Side-chain chemistry at an antibody interface with a Sulfolobaceae nucleotidyltransferase domain

A protein surface that mixes oily side chains with charged ones sets a binder two tasks. It has to cover the nonpolar patches, and it has to offer partners to any charges it takes away from water. The target here, a polymerase beta nucleotidyltransferase domain-containing protein from Sulfolobaceae, has such a site, built mostly from helices and loops.

Target sequence: MEISFFNELAEKLRPIFGKVAIILHGSRIKGNYYPASDLDVLIITEKCFGRKGLEIPYSFGEELNGIKLDYQVVCYENKDYWIVRNVLSSPNVILVDDFNEFKNKLVVQK

The binder is an antibody Fv, and its starting sequences are: VH: QVQLVQSGAEVKKPGASVKVSCKAFGYTFTSYAIHWVRQAPGQGLEWVGHIYPSSGRTNYAQKFQGRVTMTRDTSISTAYMELSRLRSDDTAVYYCARYNVIQDAFDIWGQGTMVTVSS VL: DIQMTQSPSSVSASVGDRVTIACRASESTYGFLNWYQQRPGKAPQLLIYAASTLYSGVPSRFSGSGSGTDFTLTINSLQPEDFATYYCQQSLRLPFTFGGGTKLEIK

Backbone model:
């Protein structure tokens, strides 16, 4: 796992989005993947940039070691939407949690 | 020791195609995107597109969409850019450059390949 | 697309002078702004990345500053080897775009 890549990604995101959380999910985390499968990355951001959904800039990395990174960006005010609930209720890896909430929630709710 | 070495200068007629190569030395070729940037004589720099060598995925500037194809051969650490339906305003030096995601910059450039399109 | 405007287009200066080159982006680049030096007949070389961070091996007489849309490259105590063309480039998102360049002539 390339933890240093995602720590650097958080450093890039913070000047733009404020606090961030970075959560890996999807088939690679569930273990039902094939070699060409994307790595699904949920990013929760403090700042919202309107209704259009913010595409992660190219400078944040579209691939890691040949694996395509498939980003979903959800701002914090929408953290209770079904997309975020599905990720958090399924196998996931929380790499960054500036909100001090998503790791704590998982531990507390168990 | 880290370097990108490009193929030699080419002279083409309008309507032809050109394929420029870019061979990587001294680093893991599949770990960095390769971008292509061109410079017309006496002009500035213009981004053409890029390829991820590991996956082969590409993005092209809209201006070149439909005329440019970027490929690679990982067994020889080489990226390629092919530009078709050439016209005189495609005359330029074509550079390949390595993109470093830590710096978010082009940290290594090839020496450039002059492509001349003349009627 | 993010448009990059660079000024002046050329400047003539003497060895030892301080030179300042400006770059403006049409929208915020959030500090994803690079500077390249291109000597005559050569490929560009990375000089500064992230607006203000010197690339390895670049002399300390070079400095970058700015944020948002307005950026500056400064060369303190100009040396003969600094005659070149300088380009700013935003690295926030595709298509990457460059300023029009500033040709620095030493005289």

All structures and outcomes below come from computation, and none has been measured. Numbering is sequential along each chain and follows no antibody scheme. Heavy-chain and light-chain residues belong to the binder, and each mutation is made on the best design so far.

In the starting model, target Tyr58 is surrounded by heavy-chain His35, His50 and Tyr99 and light-chain Leu94 and Phe96. CDR-H2 meets target Glu62 and Glu63, CDR-H3 meets target Lys12, and CDR-L1 lies against target Ile16.

1. Q: Does light-chain Leu94→Pro make the antibody bind better? A: No, predicted binding is worse, and the starting design stays. Leu94, in CDR-L3, rests against target Tyr58. The proline variant has no reliably modelled position on the target, so its contacts are unknown. Proline restricts the backbone and removes an amide hydrogen, which may distort the loop.

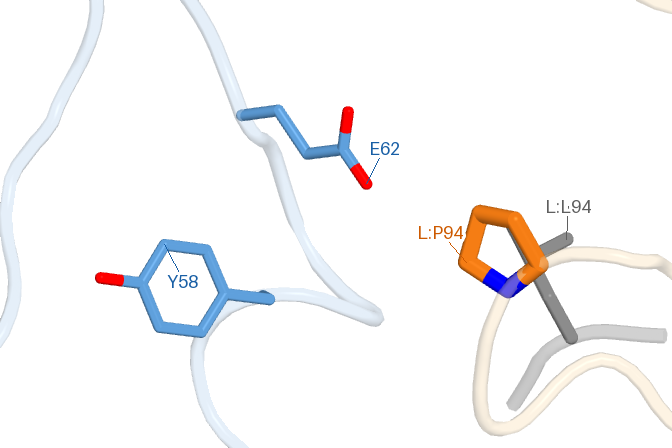
Light-chain Leu94→Pro, with the old side chain in gray, the new one in orange, and target Tyr58 and Glu62 in blue. Throughout, dashed lines are the polar contacts of just the one model drawn; the text goes by what most predictions agree on, which may be fewer bonds.

2. Q: Is light-chain Phe96→Tyr bad news for binding? A: Yes, predicted binding falls, so phenylalanine is retained. This CDR-L3 ring also lies against target Tyr58, and with tyrosine the arrangement of the complex becomes uncertain. The added hydroxyl may lack room or a polar partner among the residues gathered there.

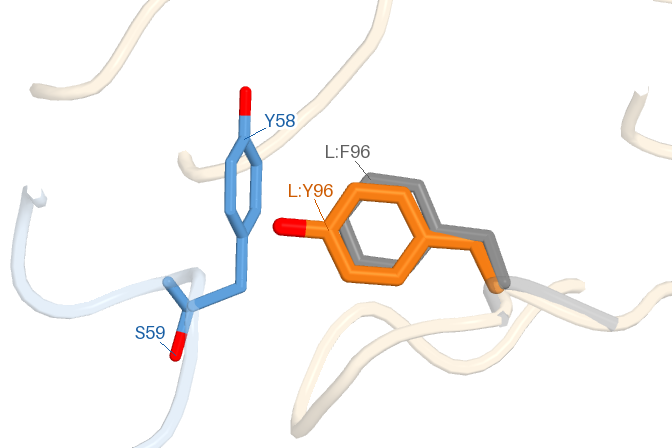
Light-chain Phe96→Tyr, laid onto the earlier design's pose, with target Tyr58 and Ser59.

3. Q: Does light-chain Ser91→Asp disrupt association with the target? A: Yes, association is predicted to weaken, and serine stays. Ser91, in CDR-L3, has no lasting contact with the target, and the variant cannot be placed with confidence, so contacts do not explain the result. One possibility is that a new negative charge unsettles the neighbouring loops.

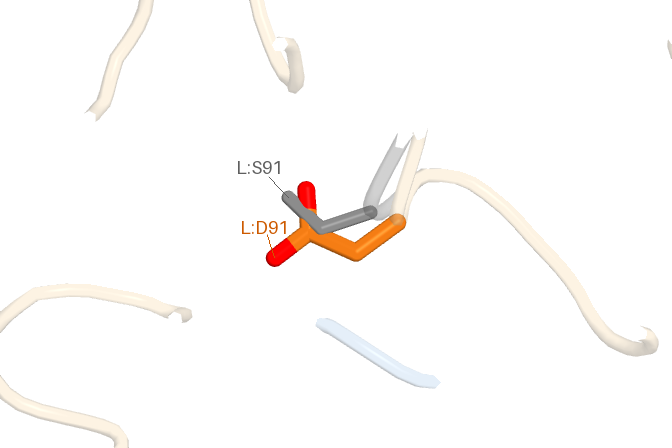
Light-chain Ser91→Asp, laid onto the earlier design's pose, with no target residue near enough to draw.

4. Q: How does heavy-chain Arg57→Asn compare with the best design so far? A: It falls short in predicted affinity and is dropped. Arg57, in CDR-H2, forms a salt bridge with target Glu63 and leans on target Lys68. The variant gives no dependable pose, but asparagine is shorter and neutral, so loss of the charge pair is a likely cause.

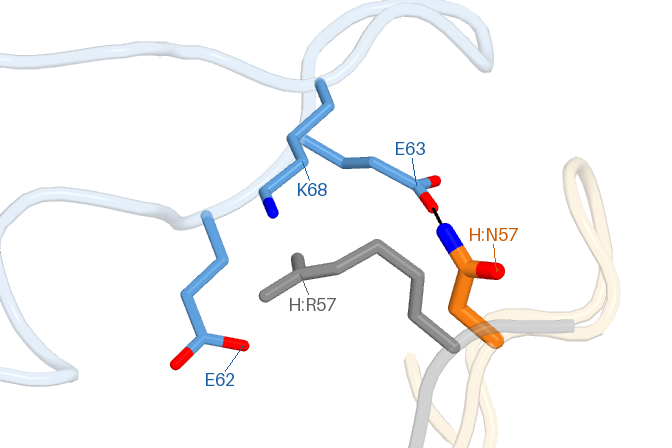
Heavy-chain Arg57→Asn beside target Glu62, Glu63 and Lys68.

5. Q: Does heavy-chain Val101→Arg make the antibody bind better? A: Yes, predicted binding rises greatly, and this becomes the best design so far. Val101, in CDR-H3, holds the target only through a backbone hydrogen bond to Lys12. Arginine keeps that bond, settles against target Phe5 and forms a salt bridge with target Glu8. Its length and positive tip probably let it use both nonpolar and acidic parts of a helix that valine's side chain cannot reach.

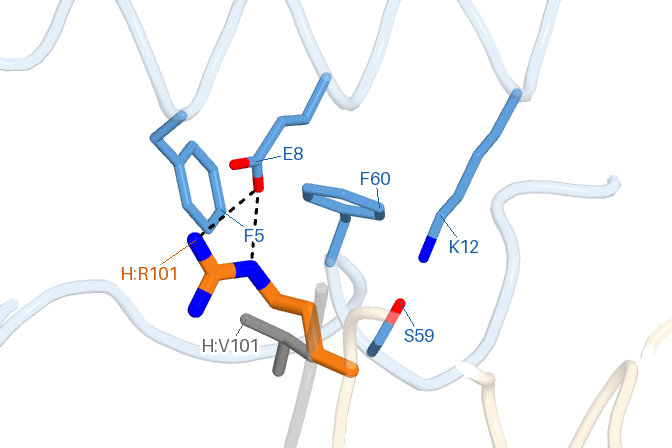
Heavy-chain Val101→Arg with target Phe5, Glu8, Lys12, Ser59 and Phe60.

6. Q: Is heavy-chain Tyr99→Phe bad news for binding? A: No, it is predicted to be neither good nor bad, and tyrosine stays. At this CDR-H3 position either ring contacts target Tyr58, and phenylalanine also touches target Ser59. The hydroxyl seems to contribute little, and the added contact brings no clear benefit.

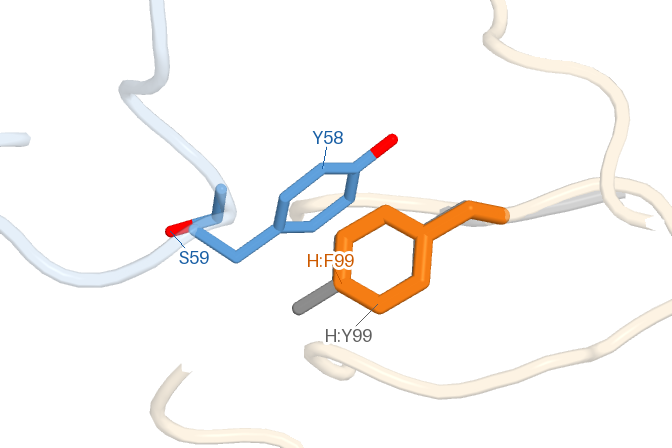
Heavy-chain Tyr99→Phe next to target Tyr58 and Ser59.

7. Q: Does light-chain Arg93→Leu disrupt association with the target? A: No, modelled association is promoted, and leucine is carried forward. Arg93, in CDR-L3, makes a salt bridge with target Glu55, whereas leucine simply lies against that residue. A salt bridge can be worth little when water competes for both charges, so a less flexible side chain covering the glutamate's carbons may be the better trade.

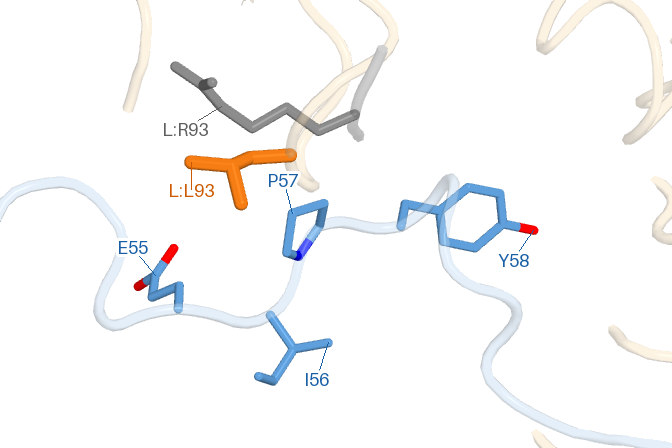
Light-chain Arg93→Leu with target Glu55, Ile56, Pro57 and Tyr58.

8. Q: How does heavy-chain Asp104→Arg compare with the best design so far? A: It falls far short in predicted affinity, and aspartate remains. Asp104, in CDR-H3, forms a salt bridge with target Lys12 and touches target Ser59. No trustworthy pose emerges with arginine. Reversing the charge probably turns attraction to the lysine into repulsion, while also adding bulk.

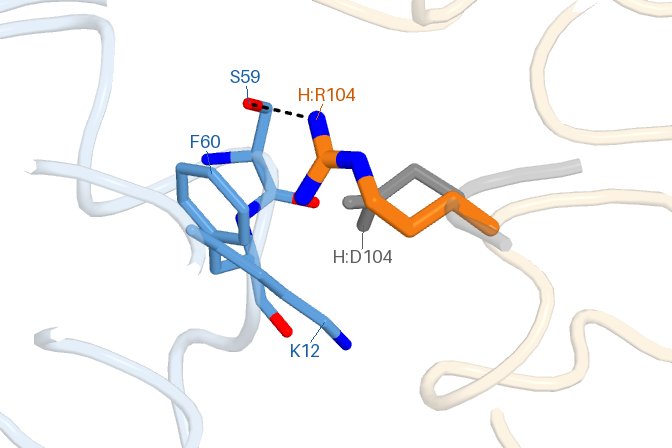
Heavy-chain Asp104→Arg near target Lys12, Ser59 and Phe60.

9. Q: Does light-chain Leu94→Lys make the antibody bind better? A: Yes, predicted binding goes up, and lysine joins the best design so far. Leucine's contact with target Tyr58 gives way to a salt bridge with target Glu62, and the antibody shifts. Heavy-chain His35 and His50 lose their contacts with target Tyr58. Meanwhile, heavy-chain Asp104 and light-chain Phe32 close in on target Lys12, and Phe32 also picks up target Phe60. The gain may come from the new charge pair, the shifted fit or both.

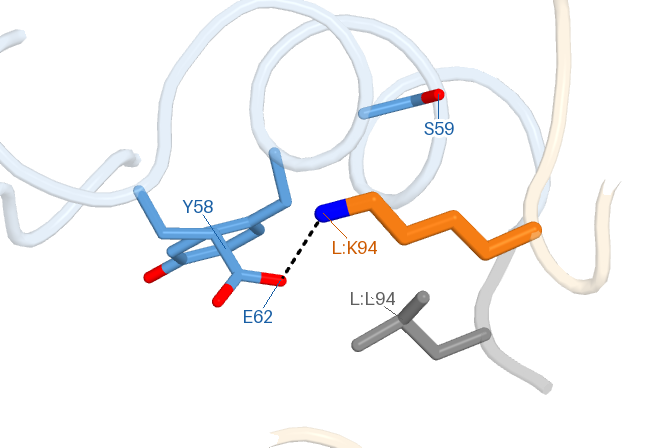
Light-chain Leu94→Lys with target Tyr58, Ser59 and Glu62.

10. Q: Is light-chain Phe32→Leu bad news for binding? A: Yes, binding is expected to weaken, so the ring is kept. Phe32, in CDR-L1, spans target Lys12, Ile16 and Phe60. Leucine reaches only Phe60, and heavy-chain Asp104 also loses its packing against target Lys12. A broad, flat ring apparently fills this space better than a smaller branched side chain, although both are hydrophobic.

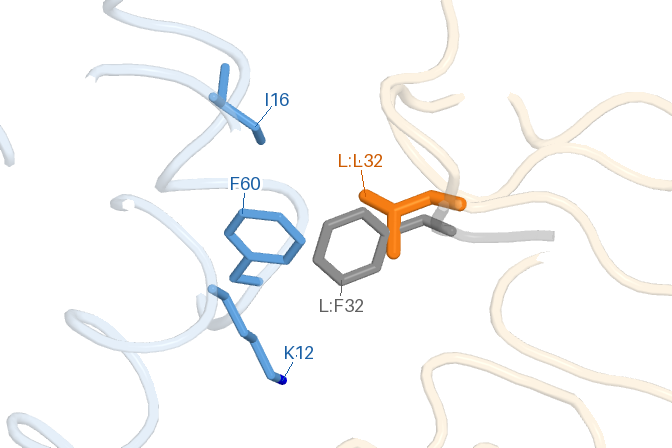
Light-chain Phe32→Leu beside target Lys12, Ile16 and Phe60.

11. Q: Does light-chain Tyr30→Phe disrupt association with the target? A: No, predicted association is essentially unaffected, and tyrosine is retained. Both versions of this CDR-L1 residue rest on target Ile16 and Phe49. Those partners are nonpolar, which suggests that the ring does the work and the hydroxyl is optional.

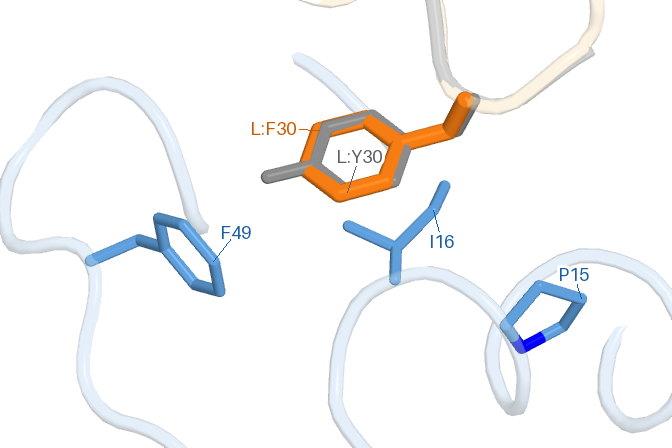
Light-chain Tyr30→Phe with target Pro15, Ile16 and Phe49.

12. Q: How does heavy-chain His50→Trp compare with the best design so far? A: Its computed affinity is lower, so histidine stays. His50, in CDR-H2, now only grazes target Glu62, and tryptophan does no more. Heavy-chain Asn59, however, loses its hydrogen bond to that glutamate. The larger ring may disturb a neighbour's polar contact while offering nothing in return.

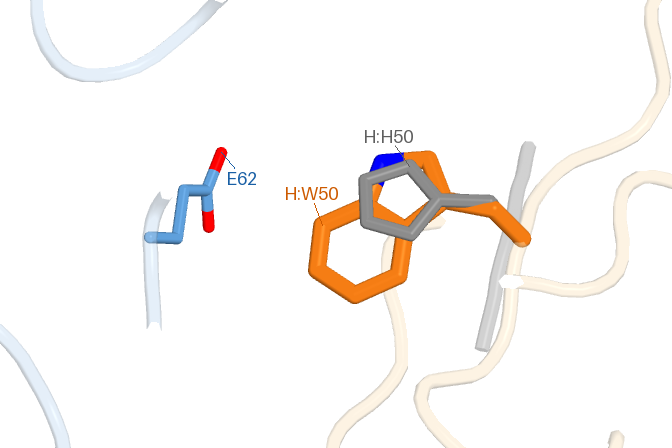
Heavy-chain His50→Trp near target Glu62.

13. Q: Does light-chain Phe96→Thr make the antibody bind better? A: No, predicted binding is far worse, and the mutation is discarded. Phe96 now just brushes target Ser59, and threonine makes no consistent contact. Heavy-chain His35 and His50 return to target Tyr58, but the light chain loosens: its Tyr30 leaves target Phe49, its Leu93 leaves target Ile56, and its Leu92 loses a backbone hydrogen bond to target Ser59. The ring probably supports the surrounding loops, which would explain how it matters with so little direct contact.

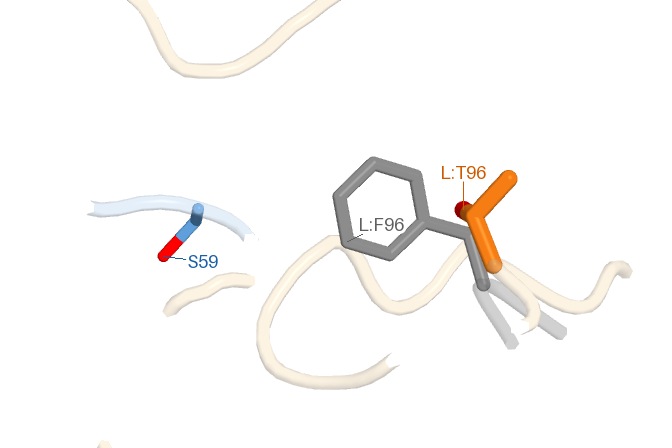
Light-chain Phe96→Thr near target Ser59.

14. Q: Is light-chain Phe96→Tyr bad news for binding in the present background? A: No, predicted binding is about the same, and phenylalanine stays. Either ring makes only glancing contact with target Ser59, and tyrosine presumably supplies similar support. The same mutation is unfavorable in design 2, where Phe96 lies against target Tyr58, so the shifted pose may leave more room for a hydroxyl.

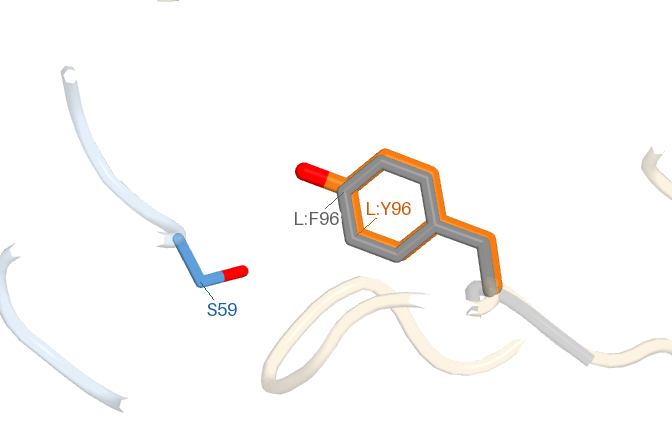
Light-chain Phe96→Tyr near target Ser59.

15. Q: Does heavy-chain Asp104→Trp disrupt association with the target? A: Yes, modelled association weakens, and aspartate is kept. Tryptophan lies against target Lys12, Ser59 and Phe60 but cannot keep aspartate's salt bridge to Lys12. Heavy-chain His50 gains a hydrogen bond to target Glu62, as does heavy-chain Tyr99 to the backbone of target Ser59. Heavy-chain Arg101 reaches target Phe60 but loses its backbone hydrogen bond to target Lys12, and light-chain Phe32 parts from Phe60. The new contacts apparently do not repay what is lost, particularly around the lysine.

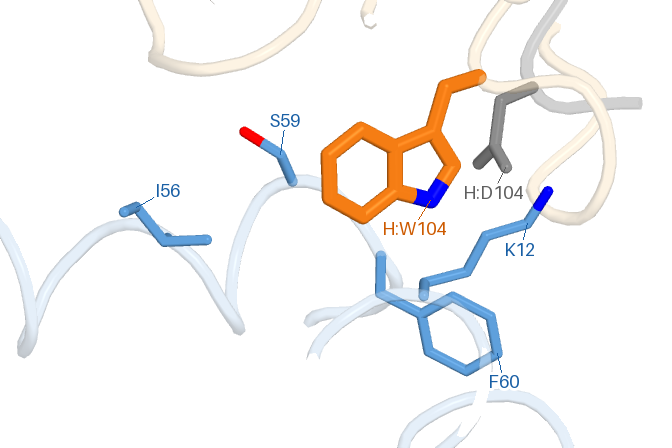
Heavy-chain Asp104→Trp with target Lys12, Ile56, Ser59 and Phe60.

16. Q: How does heavy-chain Ser54→Asn compare with the best design so far? A: It matches closely in predicted affinity, and serine remains. Ser54, in CDR-H2, hydrogen-bonds to target Glu63, while asparagine only skims target Glu63, Asn65 and Gly66. The bond may be dispensable because heavy-chain Ser55 and Arg57 also engage that glutamate.

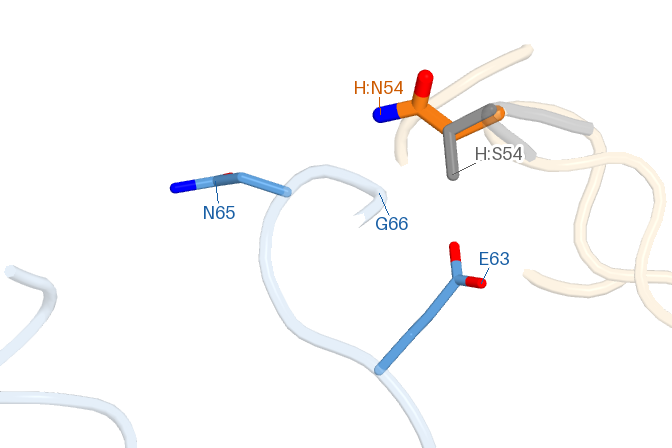
Heavy-chain Ser54→Asn beside target Glu63, Asn65 and Gly66.

The best design overall is design 9, which combines heavy-chain Val101→Arg with light-chain Arg93→Leu and Leu94→Lys. It is predicted to bind far better than the start, and its interface is modelled with confidence.

Its sequences are: VH: QVQLVQSGAEVKKPGASVKVSCKAFGYTFTSYAIHWVRQAPGQGLEWVGHIYPSSGRTNYAQKFQGRVTMTRDTSISTAYMELSRLRSDDTAVYYCARYNRIQDAFDIWGQGTMVTVSS VL: DIQMTQSPSSVSASVGDRVTIACRASESTYGFLNWYQQRPGKAPQLLIYAASTLYSGVPSRFSGSGSGTDFTLTINSLQPEDFATYYCQQSLLKPFTFGGGTKLEIK

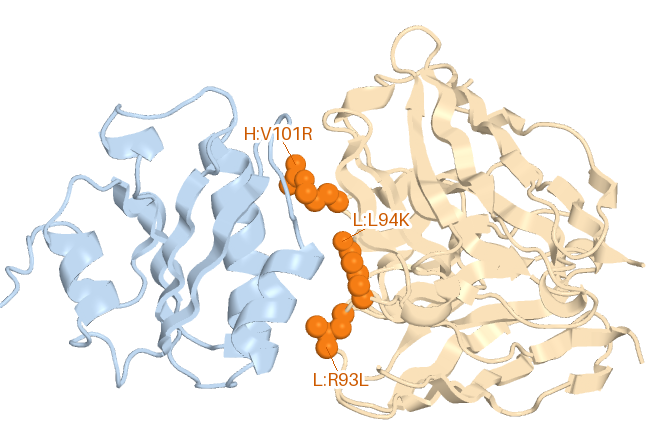
The whole final complex, with the target in pale blue, the binder in pale orange and the side chains that differ from the start as orange spheres.

For this target, the predictions favor a binder that meets several charges with their opposites. Heavy-chain Arg101 pairs with target Glu8 while covering Phe5, and heavy-chain Asp104 pairs with target Lys12. On the target's acidic loop, light-chain Lys94 takes Glu62 and heavy-chain Arg57 takes Glu63, supported by hydrogen bonds from CDR-H2. Target Glu55 is the exception, where leucine at light-chain position 93 is preferred to a salt-bridging arginine.

The predictions also favor aromatic rings in the light chain: phenylalanine at position 32 to span target Lys12, Ile16 and Phe60, and a ring at position 96, where phenylalanine suits both backgrounds tried. Tyrosine and phenylalanine serve about equally at light-chain position 30 and heavy-chain position 99, as do serine and asparagine at heavy-chain position 54.

The changes to avoid, by these predictions, are above all a positive charge at heavy-chain position 104 and a small residue such as threonine at light-chain position 96. Also disfavored are tryptophan at heavy-chain position 50 or 104, asparagine at heavy-chain position 57, and, in the light chain, leucine at 32, aspartate at 91 and proline at 94.